# Fitting a nanobody to an HxlR-type helix-turn-helix protein

The nanobody covers a patch of its target, an HTH hxlR-type domain-containing protein, that runs from arginine-rich helices across neighbouring strands to a proline-containing loop.

Target sequence: MVEFLCGLDAAVAVVGGKWKPLILWALSVEPRRTGELRRELSGVSEKVLTQQLRELERDGVVHREIHQQVPPKVVYRLTRKGAALDRALRPLGEWGEEHMDAIREVRA

Starting nanobody: DVQLVESGGGLVQAGGSLRLSCAASGFDFDLHNMYWGRQAPGKGREWVSFIGRDSDDTAYASSVKGRFTISRDNAKNTLYLQMNNLKPEDTALYYCAKENMDPYEDDPLSWGQGTQVTVSS

Predicted structure:
């Protein structure tokens, strides 16, 4: 049984962790296949990326599609819900940009 | 290393059936979408079929829909293509492929060596 204290609790359940917000950010630029995502998100393994994408698909924020070409390829894109979630994350990213030097210094 | 080894090809008369297999190793098979493609003599390679990692999402090229069935057995790391009502135009080298997740590789798929299917009229 899943219970949420508030909307923020639900949102964090969807994007919590390092990789999911970064995946949304990379896909906000353009649809990408997994190799392209790994290039943008240095250090993510195939296994972790695949699991993160599967969870984002289950939550309805990412959609997997087949581009009909030779050879065909699978790309990921944001859904309408995913694009809205990415927009909601932008102020959080702005806060991070403003404070990241101080955060880095404390954690050094 | 990634290995995809197709088998089950052969010579068959039109209207016949064949079942192709693709044995996979060197990667986490159950995390990958899988594909069949084919290349007829003197033609470019064409996509034939797709199956999602959970077996619940399949797609087929219009030329084979209704005649071919893709399936997978994640416990055996094996991909299958059941081909029924074969036609001479199905004659081709058949390849399985997996999604290529290498960040520095531009080809979206990694292909096997292929198994020959020849359909006589």
């Amino acid at each position: 049984m899943v219970e949420f204290l508030c909307g923020l609790d639900a949102a964090v359940a969807v994007v919590g962790g390092k990789w999911k917000p970064l995946i949304l950010w990379a896909l906000s630029v353009e649809p990408r296949r997994t190799g392209e995502l790994r290039r943008e998100l240095s250090g993510v393994s195939e296994k972790v990326l695949t699991q993160q994408l599967r969870e984002l698909e289950r939550d309805g924020v990412v959609h997997r599609e087949i581009h009909q070409q030779v050879p065909p390829k699978v790309v990921y894109r944001l859904t309408r819900k995913g694009a809205a979630l990415d927009r909601a994350l932008r102020p959080l990213g702005e806060w991070g940009e403003e404070h990241m030097d101080a955060i880095r210094e404390v954690r050094a | 290393d990634v290995q995809l080894v197709e088998s089950g090809g052969g010579l068959v008369q039109a209207g016949g059936s064949l079942r192709l297999s693709c044995a996979a190793s060197g990667f986490d098979f159950d995390l990958h979408n899988m594909y069949w493609g084919r290349q007829a003599p003197g033609k470019g390679r064409e996509w034939v079929s797709f199956i999602g990692r959970d077996s619940d999402d399949t797609a087929y090229a219009s030329s084979v829909k209704g005649r071919f069935t893709i399936s997978r057995d994640n416990a055996k790391n094996t991909l299958y293509l059941q081909m029924n009502n074969l036609k001479p135009e199905d004659t081709a080298l058949y390849y399985c492929a997996k999604e290529n997740m290498d960040p520095y590789e531009d080809d979206p798929l990694s292909w096997g060596q292929g198994t020959q299917v020849t359909v006589s009229s």

All structures and outcomes here are computed predictions, and none has been checked by experiment. Residues are numbered sequentially along each chain, with no antibody scheme. Each mutant makes one change to the best design so far, the incumbent, and is compared with it.

## 1. What does L109G do in CDR3?

L109G weakens the modelled interaction, so the starting design remains the incumbent. The leucine rests against the target's P71, and glycine has no side chain to cover that ring. Losing this nonpolar contact is a plausible cause, although the mutant cannot be placed reliably on the target.

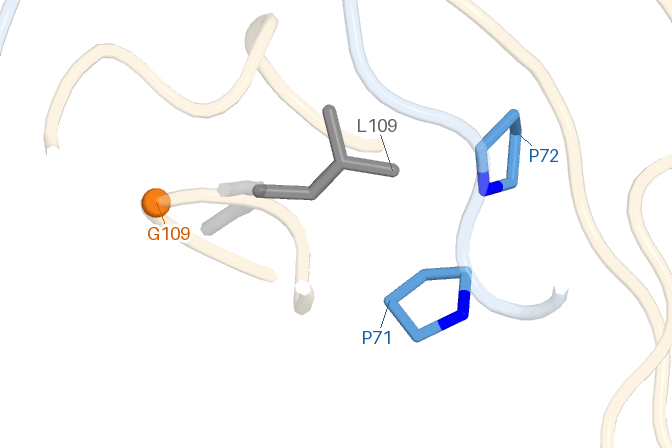
L109G is overlaid on the earlier pose near target P71 and P72, with the old side chain gray, the new residue orange and the target's residues blue. Here and below, any dashes link polar atoms that lie close in one sampled model; some don't hold up in repeat predictions, and the text doesn't count them.

## 2. How does D57E fare in CDR2?

With D57E the modelled interaction gets stronger, and this mutant becomes the incumbent. Aspartate forms a salt bridge with target R64, whereas glutamate, one carbon longer, lies against target I66 and hydrogen bonds to Q68. Elsewhere, binder Y35 gains contact with target P71, and binder M101 with target R38 and L49. The extra reach may let the whole interface settle more closely.

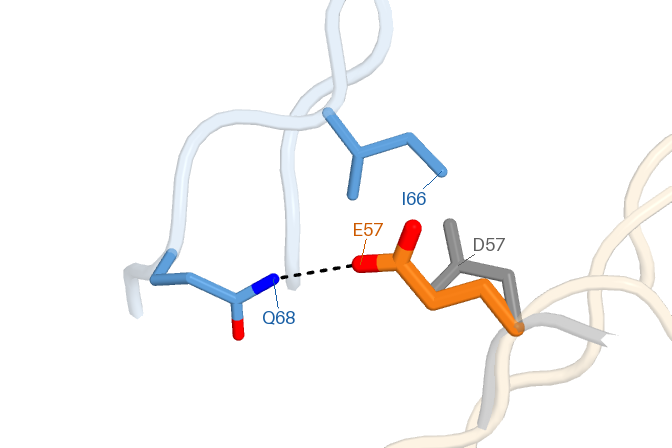
D57E is shown with target I66 and Q68, the old binder overlaid on the new pose.

## 3. What follows from F50I in CDR2?

F50I gives a weaker modelled interaction and is set aside. The phenylalanine ring spans the target's I66, P72 and V74, while isoleucine reaches only I66. Binder N33 picks up V74, but binder Y35 loses target P71. Being hydrophobic is apparently not enough here, as the patch seems to need the breadth of a ring.

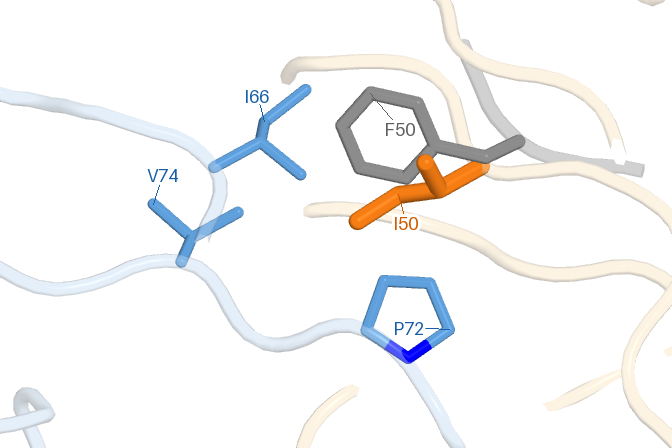
F50I appears beside target I66, P72 and V74.

## 4. What is the effect of P103E in CDR3?

The modelled interaction gets weaker with P103E. Proline sits against target R38 and R39, with a backbone hydrogen bond to R39. Glutamate keeps all of this and adds a salt bridge to R38, yet binder Y35, W47 and F50 lose contacts with target P71, V70 and P72, respectively. Proline's rigid ring may hold CDR3 in a shape that suits the wider interface.

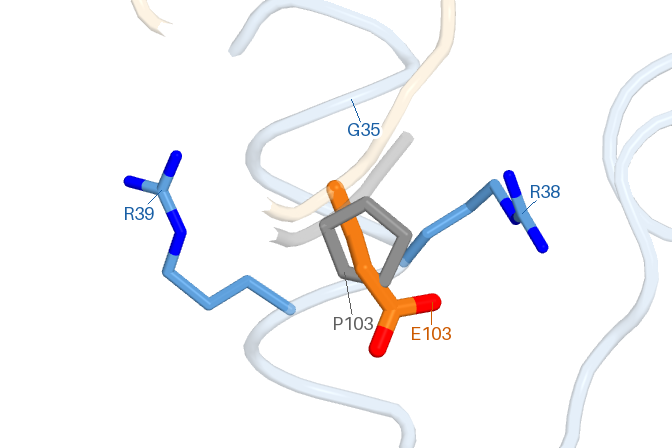
P103E is drawn with target G35, R38 and R39.

## 5. How does the design respond to D54E in CDR2?

D54E leaves the modelled interaction about the same, and the incumbent stays. Either acid forms a salt bridge with target R54, which suggests that this pairing tolerates some extra length. The hydrogen bond from binder E57 to target Q68 disappears without evident cost.

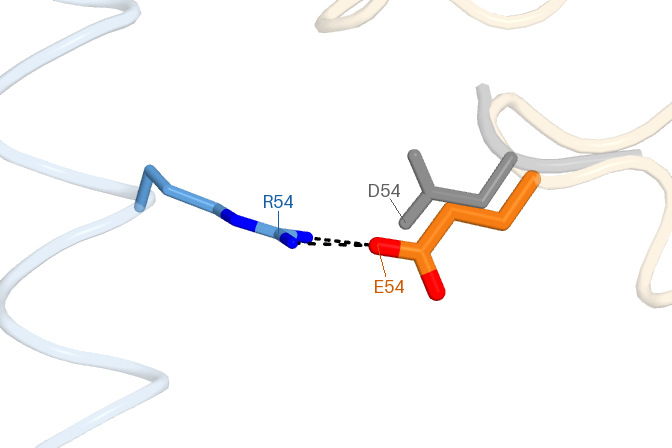
D54E is shown next to target R54.

## 6. What happens with N100R in CDR3?

N100R makes the modelled interaction weaker. Asparagine only grazes target G35, and arginine finds no lasting partner. Next door, binder M101 loses its packing against target R38 and L49, so the larger side chain may act indirectly by unsettling the loop.

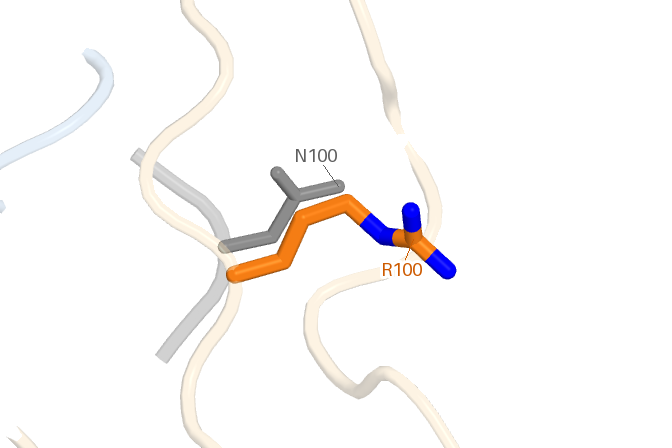
N100R is shown with no target residue near enough to draw.

## 7. Where does D102R in CDR3 lead?

After D102R the modelled interaction is essentially unchanged, and the change is not kept. Both side chains merely brush target R38, while binder Y104 gains contact with target R39. Reversing a charge beside an arginine might be expected to matter, but this position probably lies too far toward the edge of the interface.

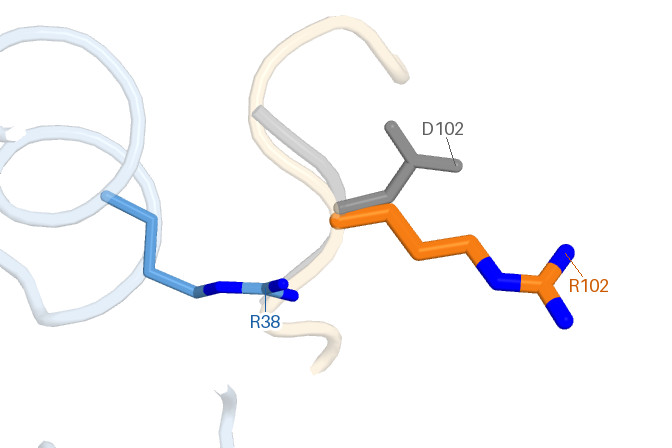
D102R appears beside target R38.

## 8. What does R53F do in CDR2?

R53F makes little difference to the modelled interaction, so arginine stays. It forms a salt bridge with the target's own E57, but also lies against the like-charged target residues R54 and R64. Phenylalanine gives up both attraction and repulsion, leaning on target T50 and R54 instead. The pose shifts, with binder L31 gaining helix contacts as Y35 and W47 lose loop contacts, and these effects may roughly cancel.

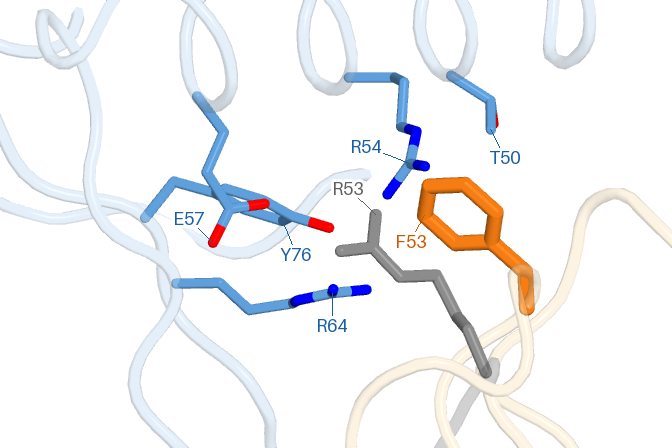
R53F is drawn among target T50, R54, E57, R64 and Y76.

## 9. How does Y35T fare in CDR1?

Y35T weakens the modelled interaction. Tyrosine lies against target P71 and hydrogen bonds to the backbone of P72, whereas threonine makes no persistent contact. Although it also carries a hydroxyl, threonine is presumably too short to reach, and it lacks the aromatic face that pairs well with proline.

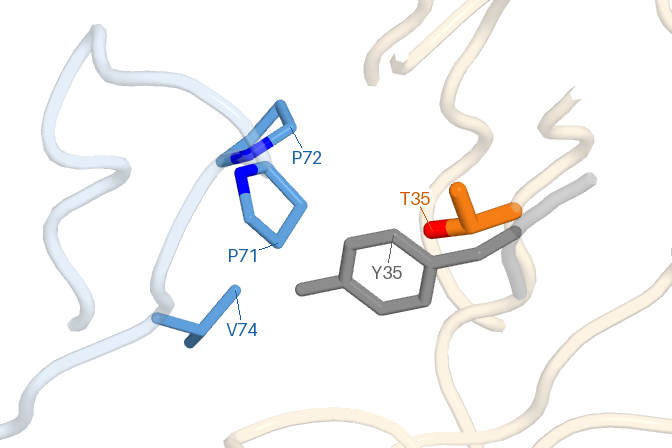
Y35T is shown with target P71, P72 and V74.

## 10. What comes of F50Y in CDR2?

The modelled interaction is weaker with F50Y. Tyrosine keeps the ring's contacts with target I66, P72 and V74 and adds a hydrogen bond to R64. However, binder Y35 loses target P71, and binder E57 loses its bond to target Q68. The hydroxyl may be costly to bury or may nudge its neighbours. Together with F50I, this points to a plain aromatic ring as the best fit among those tried.

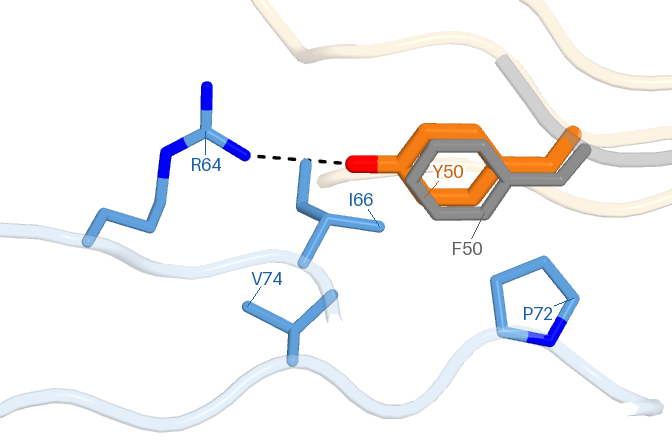
F50Y appears with target R64, I66, P72 and V74.

## 11. What is the effect of P103D in CDR3?

P103D leads to a weaker modelled interaction. Aspartate keeps none of proline's steady contacts with target R38 and R39, despite their opposite charge. As with P103E, binder Y35 loses target P71 and binder F50 loses target P72, again suggesting that loop shape matters more here than charge.

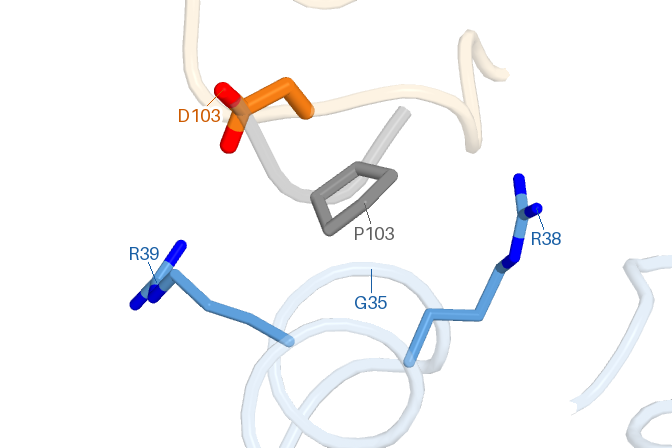
P103D is drawn beside target G35, R38 and R39.

## 12. What happens with M101D in CDR3?

With M101D, the modelled interaction gets weaker. Methionine nestles among target T34, R38, E46, L49 and T50 and has a backbone hydrogen bond with R38. Aspartate touches target G35 instead and brings its negative charge close to E46, which also loses its salt bridge with binder K98. A short acid probably both underfills the site and repels the glutamate.

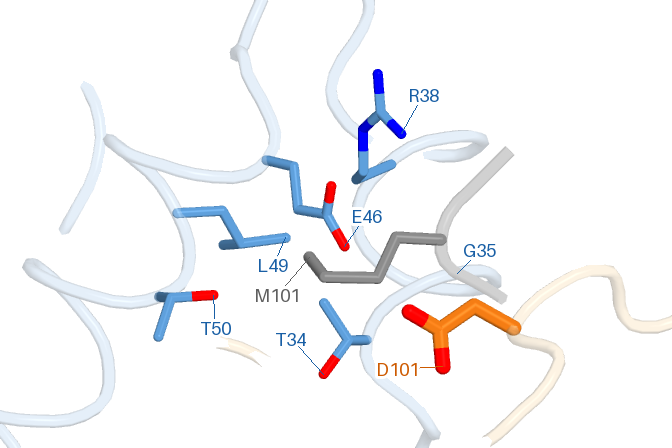
M101D is shown among target T34, G35, R38, E46, L49 and T50.

## 13. How does the design respond to P103W in CDR3?

P103W makes the modelled interaction far weaker. The compact proline beside target R38 and R39 gives way to the largest side chain, and no dependable pose emerges. Crowding on top of lost rigidity is a reasonable guess, but there are no reliable new contacts to confirm it.

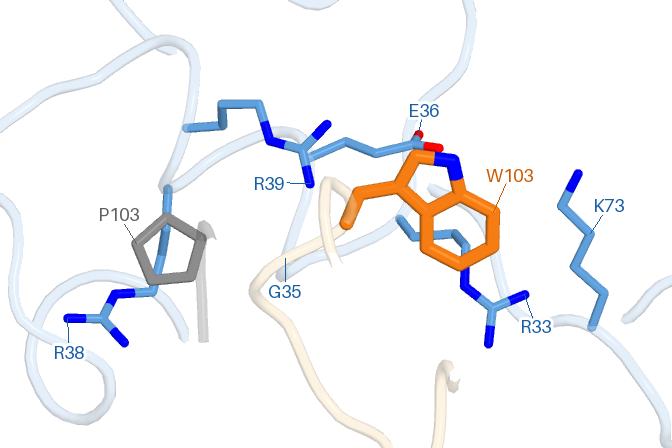
P103W is overlaid on the earlier pose near target R33, G35, E36, R38, R39 and K73.

## 14. What follows from P108L in CDR3?

P108L strengthens the modelled interaction and joins D57E in the incumbent. This proline only skims target R33, while leucine settles against both R33 and P71, probably filling space that was left open. Binder L109 also gains contact with P71, and binder E57 trades its hydrogen bond to target Q68 for a salt bridge with R64. These gains seem to outweigh losses such as the salt bridge from binder K98 to target E46.

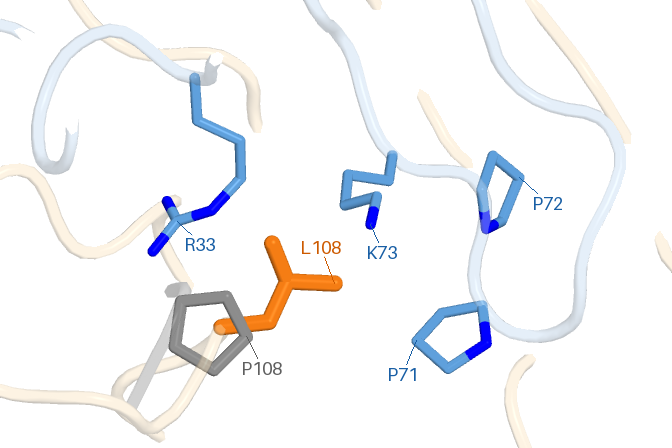
P108L appears with target R33, P71, P72 and K73.

## 15. What does L31I do in CDR1?

The modelled interaction gets stronger with L31I, which is carried forward. Leucine touches target K47 and T50, whereas isoleucine touches E46 and T50. The two are equal in size, but isoleucine branches nearer the backbone, a shape that may sit better against this helix.

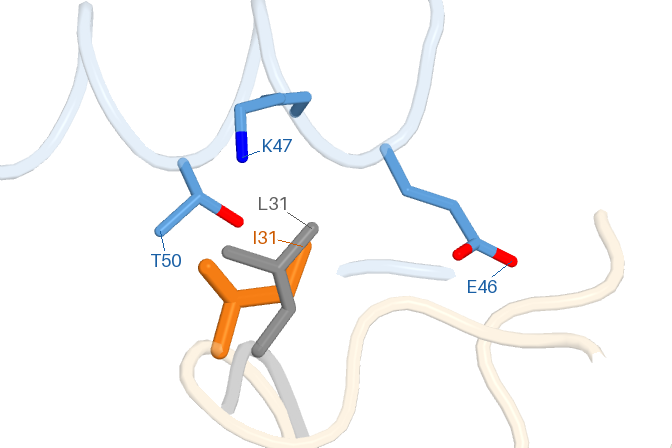
L31I is drawn with target E46, K47 and T50.

## 16. How does N100H fare in CDR3?

N100H yields a weaker modelled interaction, and the incumbent stands. Both residues make a backbone hydrogen bond with target R33, and binder E99 even gains a salt bridge to that arginine, so the contacts do not explain the result. As with N100R, a larger side chain may suit the loop less well.

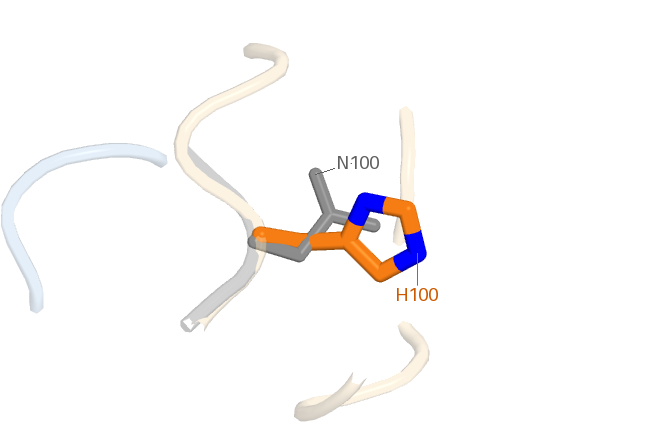
N100H is shown with no target residue close enough to include.

## Which design comes out on top?

The best design carries L31I, D57E and P108L, and its modelled interaction is far stronger than that of the start.

Final nanobody: DVQLVESGGGLVQAGGSLRLSCAASGFDFDIHNMYWGRQAPGKGREWVSFIGRDSDETAYASSVKGRFTISRDNAKNTLYLQMNNLKPEDTALYYCAKENMDPYEDDLLSWGQGTQVTVSS

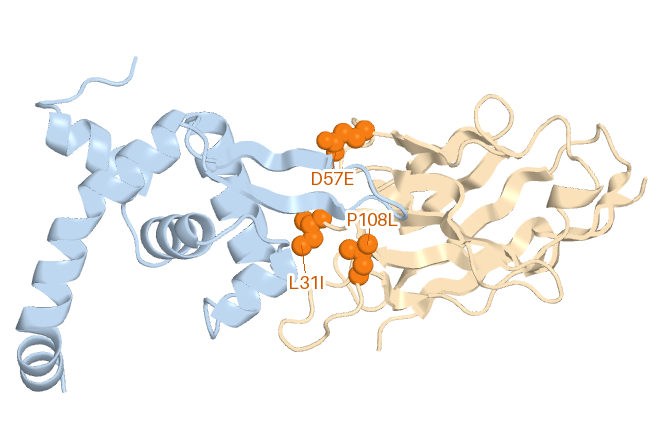
The whole final complex is shown with the target pale blue, the binder pale orange and the side chains changed by L31I, D57E and P108L as orange spheres.

## What does this target want from a binder?

The predictions favor aromatic and aliphatic cover for the target's nonpolar I66, V70, P71, P72 and V74. Binder Y35, W47, F50, L108 and L109 provide it, with Y35 also bonding to the target backbone. Against the helices, they favor a branched isoleucine at binder position 31, a long nonpolar methionine at 101 and proline at 103, with asparagine kept at 100.

Acids suit binder positions 54 and 57, facing target R54 and R64. Either length serves at 54, while glutamate is preferred at 57. Positions 53 and 102 each tolerate the one very different side chain tried.

The predictions argue against shrinking binder Y35, F50 or L109, adding a hydroxyl to F50, enlarging N100, putting an acid at 101 or replacing P103. Even on this arginine-rich surface, an added salt bridge or hydrogen bond does not ensure a stronger modelled interaction.